How does a binder grip a surface that mixes flexible, positively charged side chains with a few acids and greasy patches? Charged groups are comfortable in water, so a partner has to repay them for any water it displaces. That is the problem posed by this site on a bacterial addiction module toxin of the RelE/StbE family.

Target sequence: MKYNVELSDRFKREFKKLDKYTQKIIRSWIDKNLVGTENPRQYGKGLTANRSGQWRYRIGDYRLICQIEDSELIILALSVGHRR

Starting nanobody: QVQLQESGGGLVQAGGSLRLSCAASGSSISDDAVGWYRQAPGKEREFVAGINGRGITDYADSVKGRFTISRDNAKNTVYLQMNSLKPEDTAVYYCAVDTTQLLSGVKLNEKDADYWGQGTQVTVSS

Co-folded model of the target and the binder:
């Protein structure tokens, strides 16, 4: 069972602020590791207990926060930003 | 910043063809999605066709089978080949760049577009 990735309006606004190099890295990482995955939790860490649904991934110096919706097989990208 | 310039519009008879170009300058758009939109007098602007950085395309139902979007990244340019033109295709055609699309698909919304061209007029007479 494969997950799809959807992008929130907040993620899109934050992503647009990143330089082209960083955008390319983050876009490629999502495409490689999340789009079509059967295991969205293979990488990253839960922000709270797993039933909260939020998951954090590390992409170089950046973090990606997602909501994982197992019943819909959707990974909703909520935000992206520098880890510090 | 990216600047976009459309060209290739003009007057054509129904059943004819035109090829629109959207040339980008300032920086590369090779990883970005590009959409064509059109606005006829007195109507809302509508999506026509889109292409992402991997070459995945999407079309409005009204143009499927007649229009083809393509890209030439070496020229930093996106094209819209318009065949079998009808009077209802008469509009100003705009290209727009969306930097937020993933490489796995293309789902363009004009509200997400970062850069817009000035538009080129297409007039189809019958």
């Amino acid at each position: 069972m494969k997950y799809n990735v959807e992008l929130s309006d907040r993620f899109k606004r934050e992503f647009k602020k990143l330089d082209k190099y960083t955008q390319k890295i983050i876009r490629s990482w999502i495409d490689k590791n999340l789009v079509g995955t059967e295991n969205p939790r293979q990488y990253g860490k839960g922000l709270t207990a797993n039933r909260s649904g939020q998951w954090r991934y590390r992409i170089g110096d950046y973090r990606l926060i997602c909501q994982i919706e197992d019943s819909e097989l959707i990974i909703l990208a909520l935000s992206v930003g520098h880890r510090r | 910043q990216v600047q976009l310039q459309e060209s290739g519009g003009g007057l054509v008879q129904a059943g004819g063809s035109l090829r629109l170009s959207c040339a980008a300058s300032g920086s590369s758009i090779s990883d970005d999605a590009v959409g064509w939109y059109r606005q006829a007098p007195g109507k809302e602007r509508e999506f026509v066709a889109g292409i992402n950085g991997r070459g995945i395309t999407d079309y409005a139902d009204s143009v499927k089978g007649r229009f083809t979007i393509s890209r030439d990244n070496a020229k930093n340019t996106v094209y819209l080949q318009m065949n079998s033109l009808k009077p209802e295709d008469t509009a100003v055609y705009y290209c727009a760049v969306d930097t937020t699309q993933l490489l796995s698909g293309v789902k363009l919304n004009e509200k997400d577009a970062d850069y817009w061209g000035q538009g080129t007029q297409v007039t189809v007479s019958s």

The structures and outcomes described here come from a structural model and have not been verified by measurement. Numbering runs sequentially along each chain, not by an antibody scheme, and residues belong to the binder unless marked as the target's.

The nanobody starts with its CDR1 and CDR3 loops against a largely helical face. Each mutant is compared with the parent sequence, the best design up to that point.

## Mutant 1

What happens with glutamate in place of Asp32, valine in place of Thr99, serine in place of Thr100 and leucine in place of Asp112?

Prediction: The mutant binds far worse, and the model cannot place it reliably. In the parent, Asp32 forms salt bridges with target Lys20 and Arg27, and Asp112 with target Lys12. Disturbing these may be costly, but four simultaneous swaps cannot be judged separately.

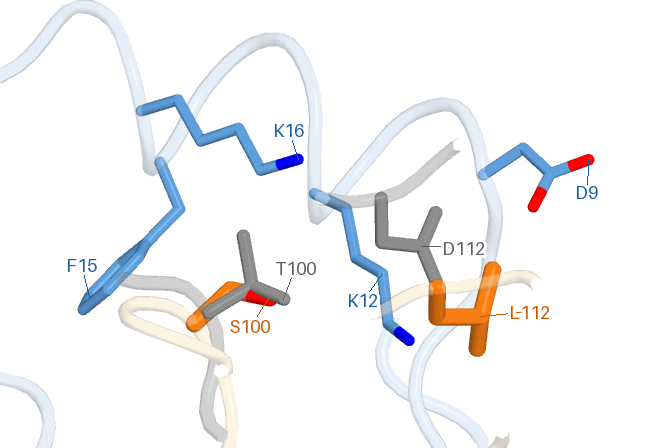
Serine 100 and leucine 112 near target Asp9, Lys12, Phe15 and Lys16, with old side chains gray, new ones orange and target residues blue. Throughout, dashed lines are the polar contacts of just the one model drawn; the text follows the consensus of the predictions, so the two can differ.

## Mutant 2

How does serine fare in place of Asp31?

Prediction: It is inferior by the score. Asp31, in CDR1, pairs with target Lys24 and makes a backbone hydrogen bond to target Arg27. The mutant's placement is uncertain, perhaps because neutral serine cannot form that salt bridge.

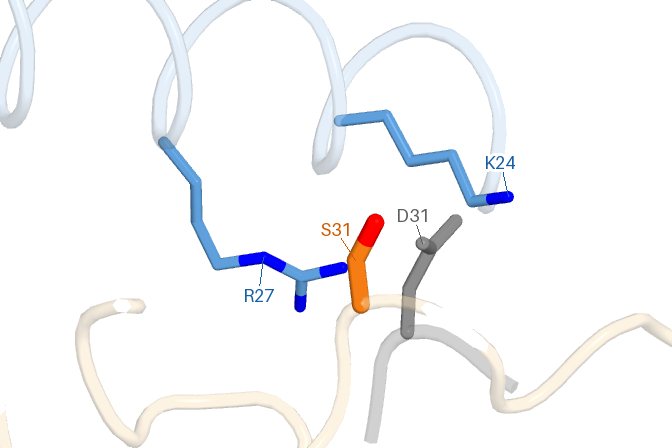
Serine replacing Asp31, beside target Lys24 and Arg27.

## Mutant 3

What about valine in place of Leu103?

Prediction: Binding is expected to be worse. Leu103, in CDR3, rests against target Arg27. No dependable arrangement emerges with valine, which may be too short to cover the arginine.

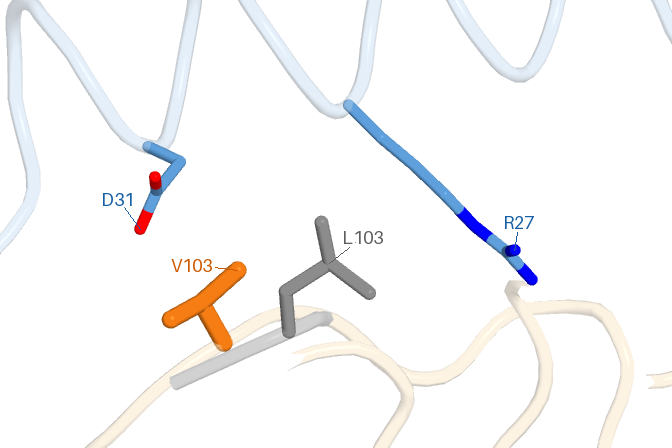
Valine replacing Leu103, beside target Arg27 and Asp31.

## Mutant 4

What does glutamine do in place of Asp31?

Prediction: The mutant is inferior by the score. The backbone bond to target Arg27 survives, but the salt bridge to target Lys24 goes, as does Asp112's backbone bond to target Lys16. Together with serine, this suggests that polarity cannot stand in for charge here.

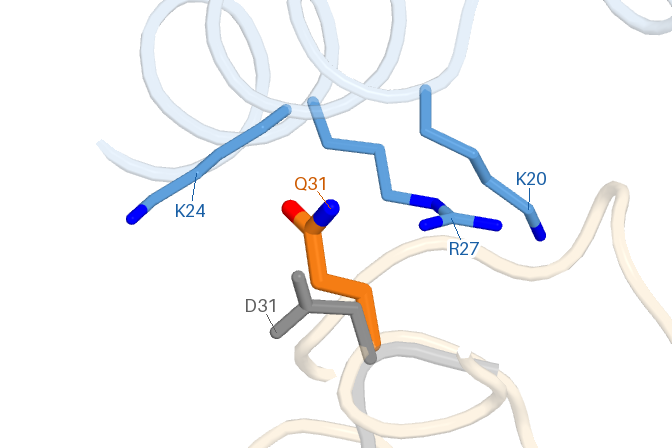
Glutamine replacing Asp31, near target Lys20, Lys24 and Arg27.

## Mutant 5

How does valine compare in place of Thr100?

Prediction: It binds worse, with no settled position on the target. Thr100 lies against target Lys12 and Lys16. Valine has nearly the same shape but a methyl for the hydroxyl, so the hydroxyl probably matters.

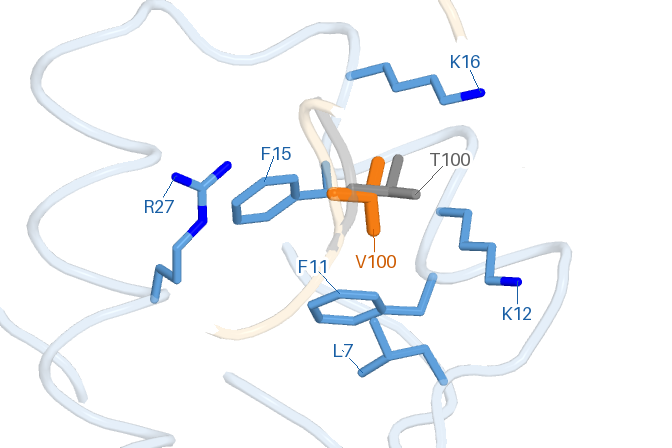
Valine replacing Thr100, near target Lys12, Phe15 and Lys16.

## Mutant 6

What follows from tyrosine in place of Arg54, lysine in place of Leu103, phenylalanine in place of Asp112 and glutamate in place of Asp114?

Prediction: The combination is inferior by the score. The nanobody docks differently, with Phe112 against target Leu7, Phe11, Phe15 and Arg27. The other three new residues make no lasting contact, and the salt bridges from positions 112 and 114 to target Lys12 and Lys16 are gone. The new greasy contact apparently does not compensate.

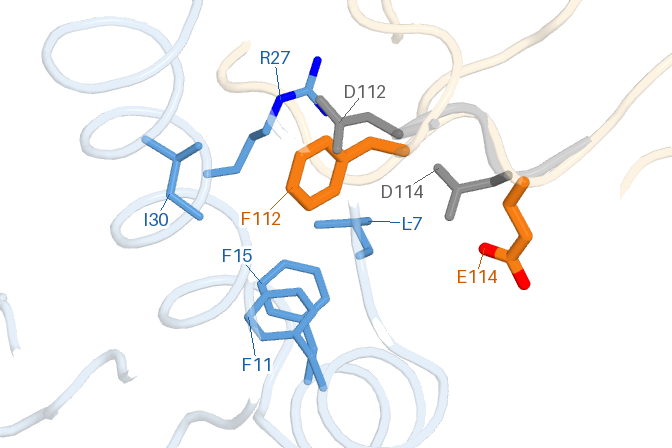
Phenylalanine 112 and glutamate 114 with target Leu7, Phe11, Phe15 and Arg27, the old binder laid onto the new pose.

## Mutant 7

What happens with tyrosine in place of Leu103?

Prediction: This mutant binds better and becomes the parent sequence. Tyrosine keeps the contact with target Arg27 and also reaches target Asp31. A broad ring with a polar tip plausibly suits these charged neighbours, even though binder Asp31 and Asp112 lose their backbone bonds.

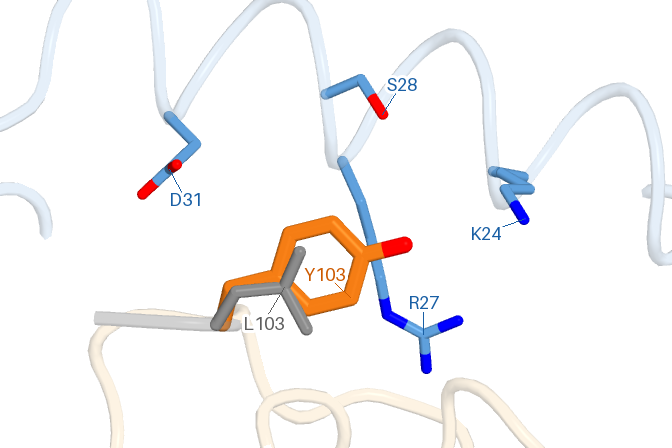
Tyrosine replacing Leu103, near target Lys24, Arg27, Ser28 and Asp31.

## Mutant 8

What about histidine in place of Arg54, tryptophan in place of Thr99, glutamate in place of Gln101 and valine in place of Leu102?

Prediction: It is far inferior by the score, and its docking is unresolved. In the parent, the backbones of Thr99 and Gln101 bond to target Arg27, while Leu102 touches target Val5, Leu7 and Ile30. Added bulk and a shortened hydrophobic anchor are both possible causes.

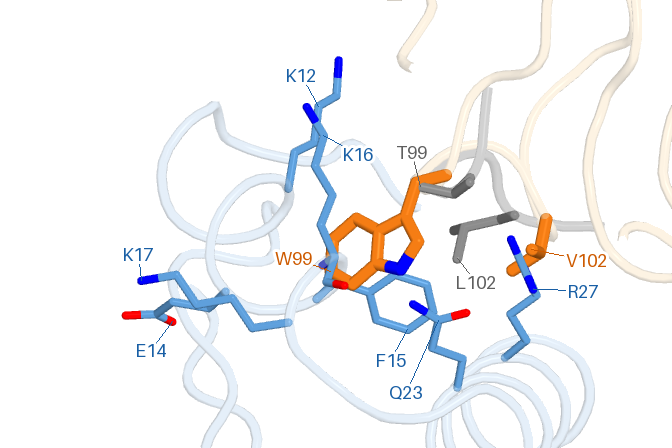
Tryptophan 99 and valine 102 near target Phe15, Lys16 and Arg27, with the mutant laid onto the parent's pose.

## Mutant 9

How does the binder respond to threonine in place of Ser27, serine in place of Asp31, valine in place of Tyr103 and glycine in place of Ser104?

Prediction: Modelled binding is much worse, with no trustworthy placement. The swaps at 31 and 103 echo earlier losses, and glycine removes a side chain that touches target Val35. Their individual shares are unknown.

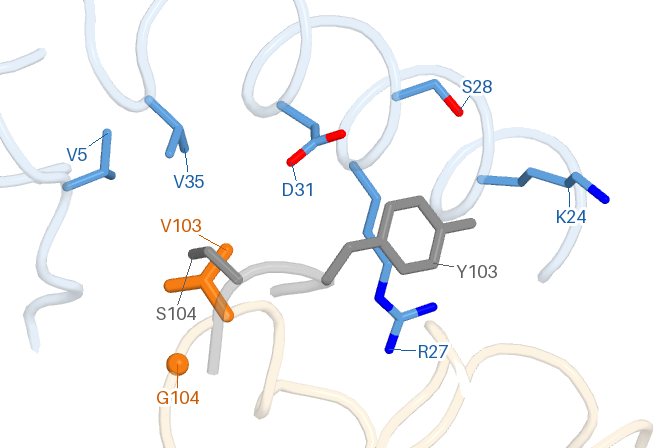
Valine 103 and glycine 104 near target Arg27, Asp31 and Val35, with the mutant laid onto the parent's pose.

## Mutant 10

What does threonine do in place of Ser104?

Prediction: The result is far inferior by the score. Both residues sit against target Val35, so the contacts do not explain the drop.

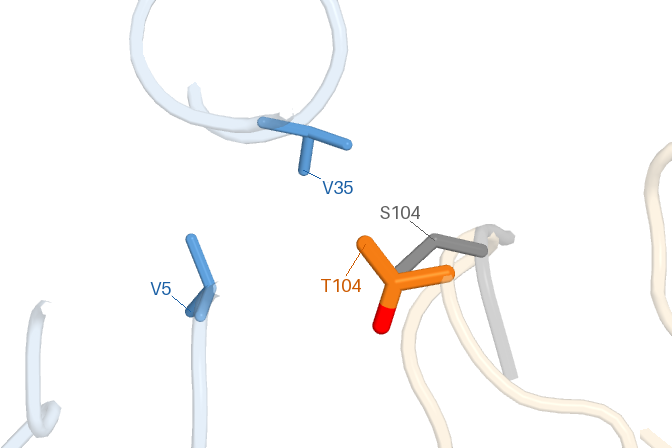
Threonine replacing Ser104, beside target Val5 and Val35.

## Mutant 11

What follows from isoleucine in place of both Asp31 and Leu102, glutamate in place of Asp32 and tyrosine in place of Arg54?

Prediction: This mutant binds far worse and cannot be docked with confidence. It removes the acid beside target Lys24, lengthens the one serving target Lys20 and Arg27, and reshapes the hydrophobic anchor. Any of these could contribute.

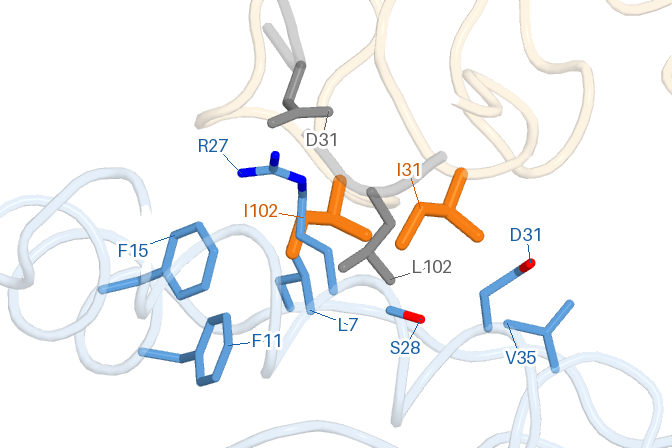
Isoleucines 31 and 102, with target Leu7, Phe11, Phe15 and Arg27.

## Mutant 12

How does serine alone fare in place of Thr100?

Prediction: It is superior by the score and is carried forward. Serine still lies against target Lys12 and Lys16. Leu102 gains contact with target Arg27, and Asp112 nestles against target Lys12, though also near the like-charged target Asp9. Shedding a methyl while keeping the hydroxyl may let the loop settle closer.

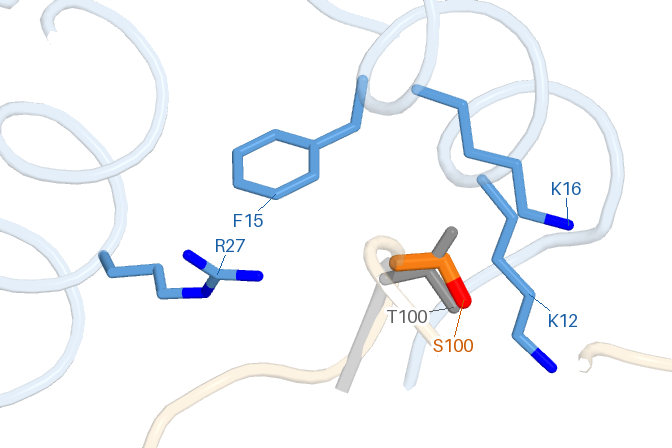
Serine replacing Thr100, near target Lys12, Phe15, Lys16 and Arg27.

## Mutant 13

What happens with serine in place of Asp31, lysine in place of Leu102, and glutamate in place of both Tyr103 and Asp114?

Prediction: Binding is expected to be far worse, and no clear docking emerges. In the parent's arrangement, lysine would face greasy target Leu7 and Ile30, and Glu103 would approach target Asp31. Both look unfavorable, but neither is tested alone.

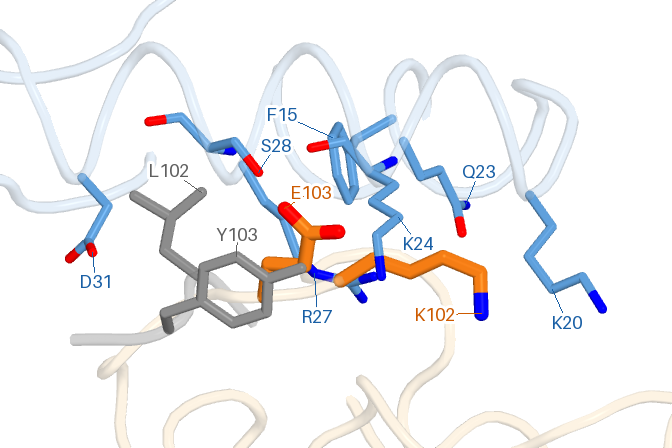
Lysine 102 and glutamate 103 near target Phe15, Arg27 and Asp31, with the mutant laid onto the parent's pose.

## Mutant 14

What about alanine in place of Asp31?

Prediction: By the score, it is far inferior. Alanine makes a backbone bond to target Arg27 but gives up both the packing and the salt bridge with target Lys24. Like serine and glutamine, it points to a need for negative charge.

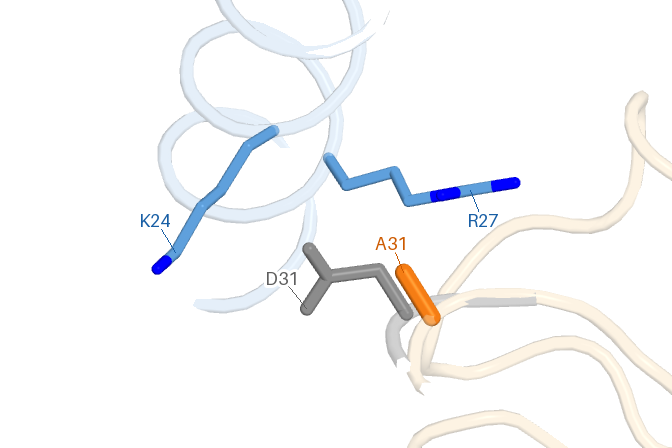
Alanine replacing Asp31, beside target Lys24 and Arg27.

## Mutant 15

How does proline compare in place of Ser100?

Prediction: It binds much worse. Proline still touches target Lys12 and Lys16, but Asp114 loses its salt bridge to the latter. The rigid ring, which lacks a hydroxyl, may distort the loop.

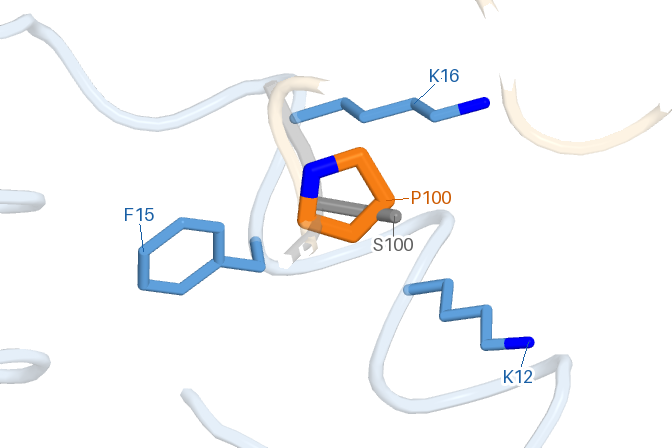
Proline replacing Ser100, beside target Lys12, Phe15 and Lys16.

## Mutant 16

And glutamine in place of Ser100?

Prediction: The mutant is far inferior by the score, with an uncertain placement. Glutamine is polar but long, so the spot by target Lys12 and Lys16 seems to need smallness as well as polarity.

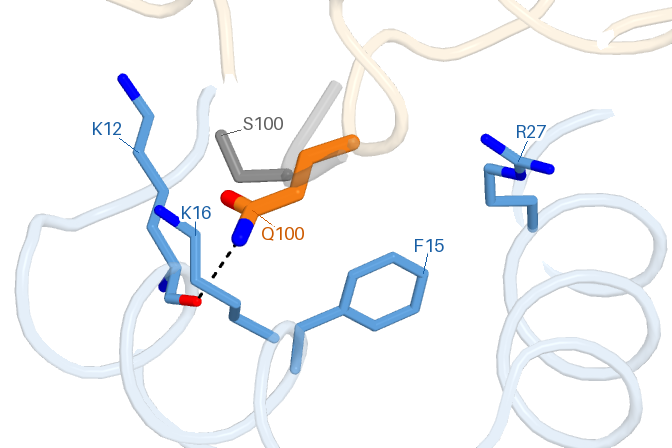
Glutamine replacing Ser100, near target Lys12, Phe15, Lys16 and Arg27.

## Mutant 17

What does asparagine do in place of Asp114?

Prediction: Binding is about the same, and the parent sequence stays. Asparagine loses the salt bridge to target Lys16 but still leans against it. This charge pair apparently contributes little.

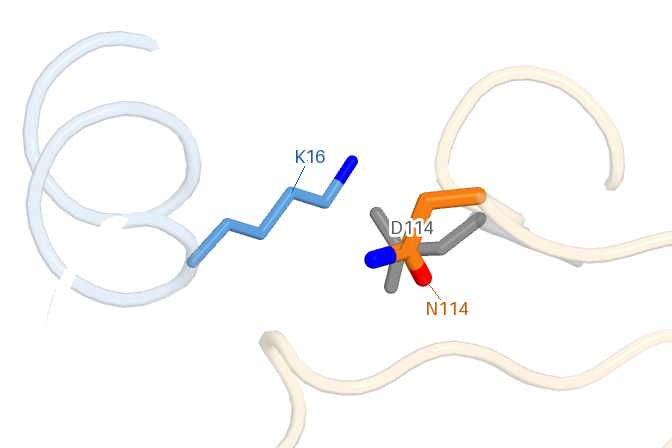
Asparagine replacing Asp114, beside target Lys16.

## Mutant 18

What follows from alanine in place of both Gln101 and Glu110, serine in place of Gly105 and arginine in place of Asn109?

Prediction: The set is superior by the score and becomes the parent sequence. Ala101 keeps the backbone bond to target Arg27, Ser105 grazes target Leu7, and Ala110 stays out of contact. Arg109 gains a salt bridge to target Asp9, despite nearby target Lys12, while Leu102 leaves target Arg27. The new bridge may help, but no swap can be credited individually.

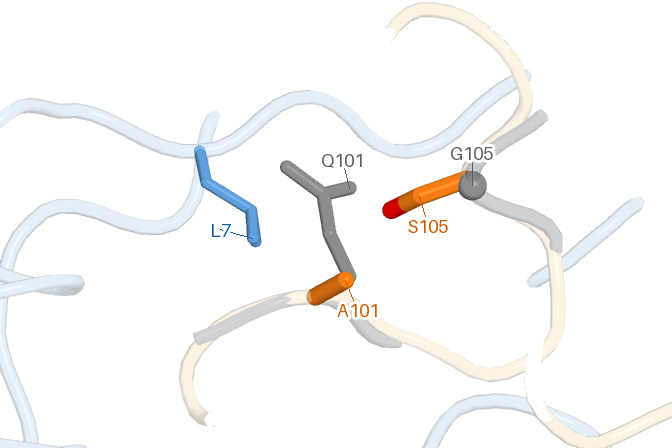
Alanine 101 and serine 105, with target Leu7.

## Mutant 19

How does tyrosine fare in place of Thr99?

Prediction: It binds far worse. The backbone bond to target Arg27 persists, so the contacts leave the loss unexplained.

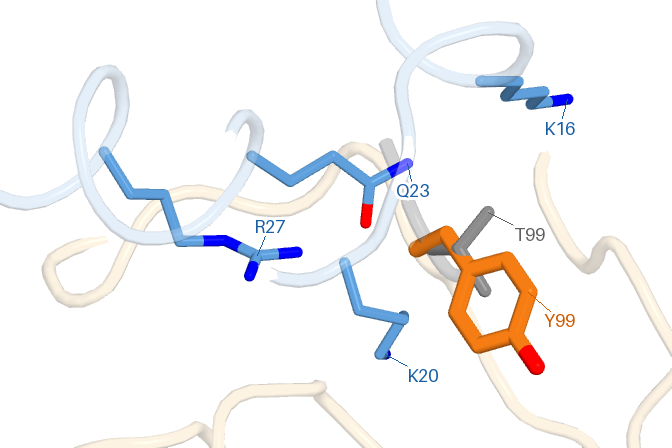
Tyrosine replacing Thr99, near target Lys16, Lys20, Gln23 and Arg27.

## What the target wants

The best design overall is mutant 18, predicted to bind far better than the start, with a confidently modelled interface. It carries Ser100, Ala101, Tyr103, Ser105, Arg109 and Ala110.

Final nanobody: QVQLQESGGGLVQAGGSLRLSCAASGSSISDDAVGWYRQAPGKEREFVAGINGRGITDYADSVKGRFTISRDNAKNTVYLQMNSLKPEDTAVYYCAVDTSALYSSVKLRAKDADYWGQGTQVTVSS

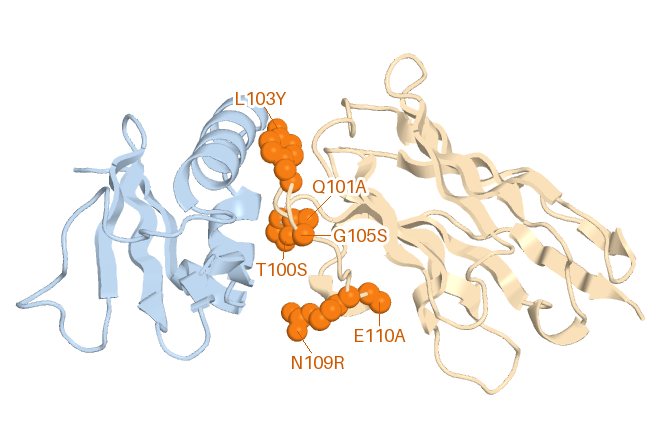
The final complex, with the target pale blue, the binder pale orange and side chains that differ from the start as orange spheres.

The predictions favor acids in CDR1: Asp31 for target Lys24, and Asp32, never varied alone, for target Lys20 and Arg27. That arginine is a hub, bonding to the backbone at 99 and 101 and lying against Tyr103, whose ring outperforms leucine and valine.

Elsewhere in CDR3, the favored design has a small hydroxyl side chain at 100, Leu102 on target Val5, Leu7 and Ile30, and serine at 104 by target Val35. Arg109 and Lys111 pair with target Asp9, and Asp112 with target Lys12, though these are not tested singly. The charge at 114 appears dispensable.

The predictions argue against neutral residues at 31, large aromatics at 99, greasy, rigid or long side chains at 100, and even one extra methyl at 104.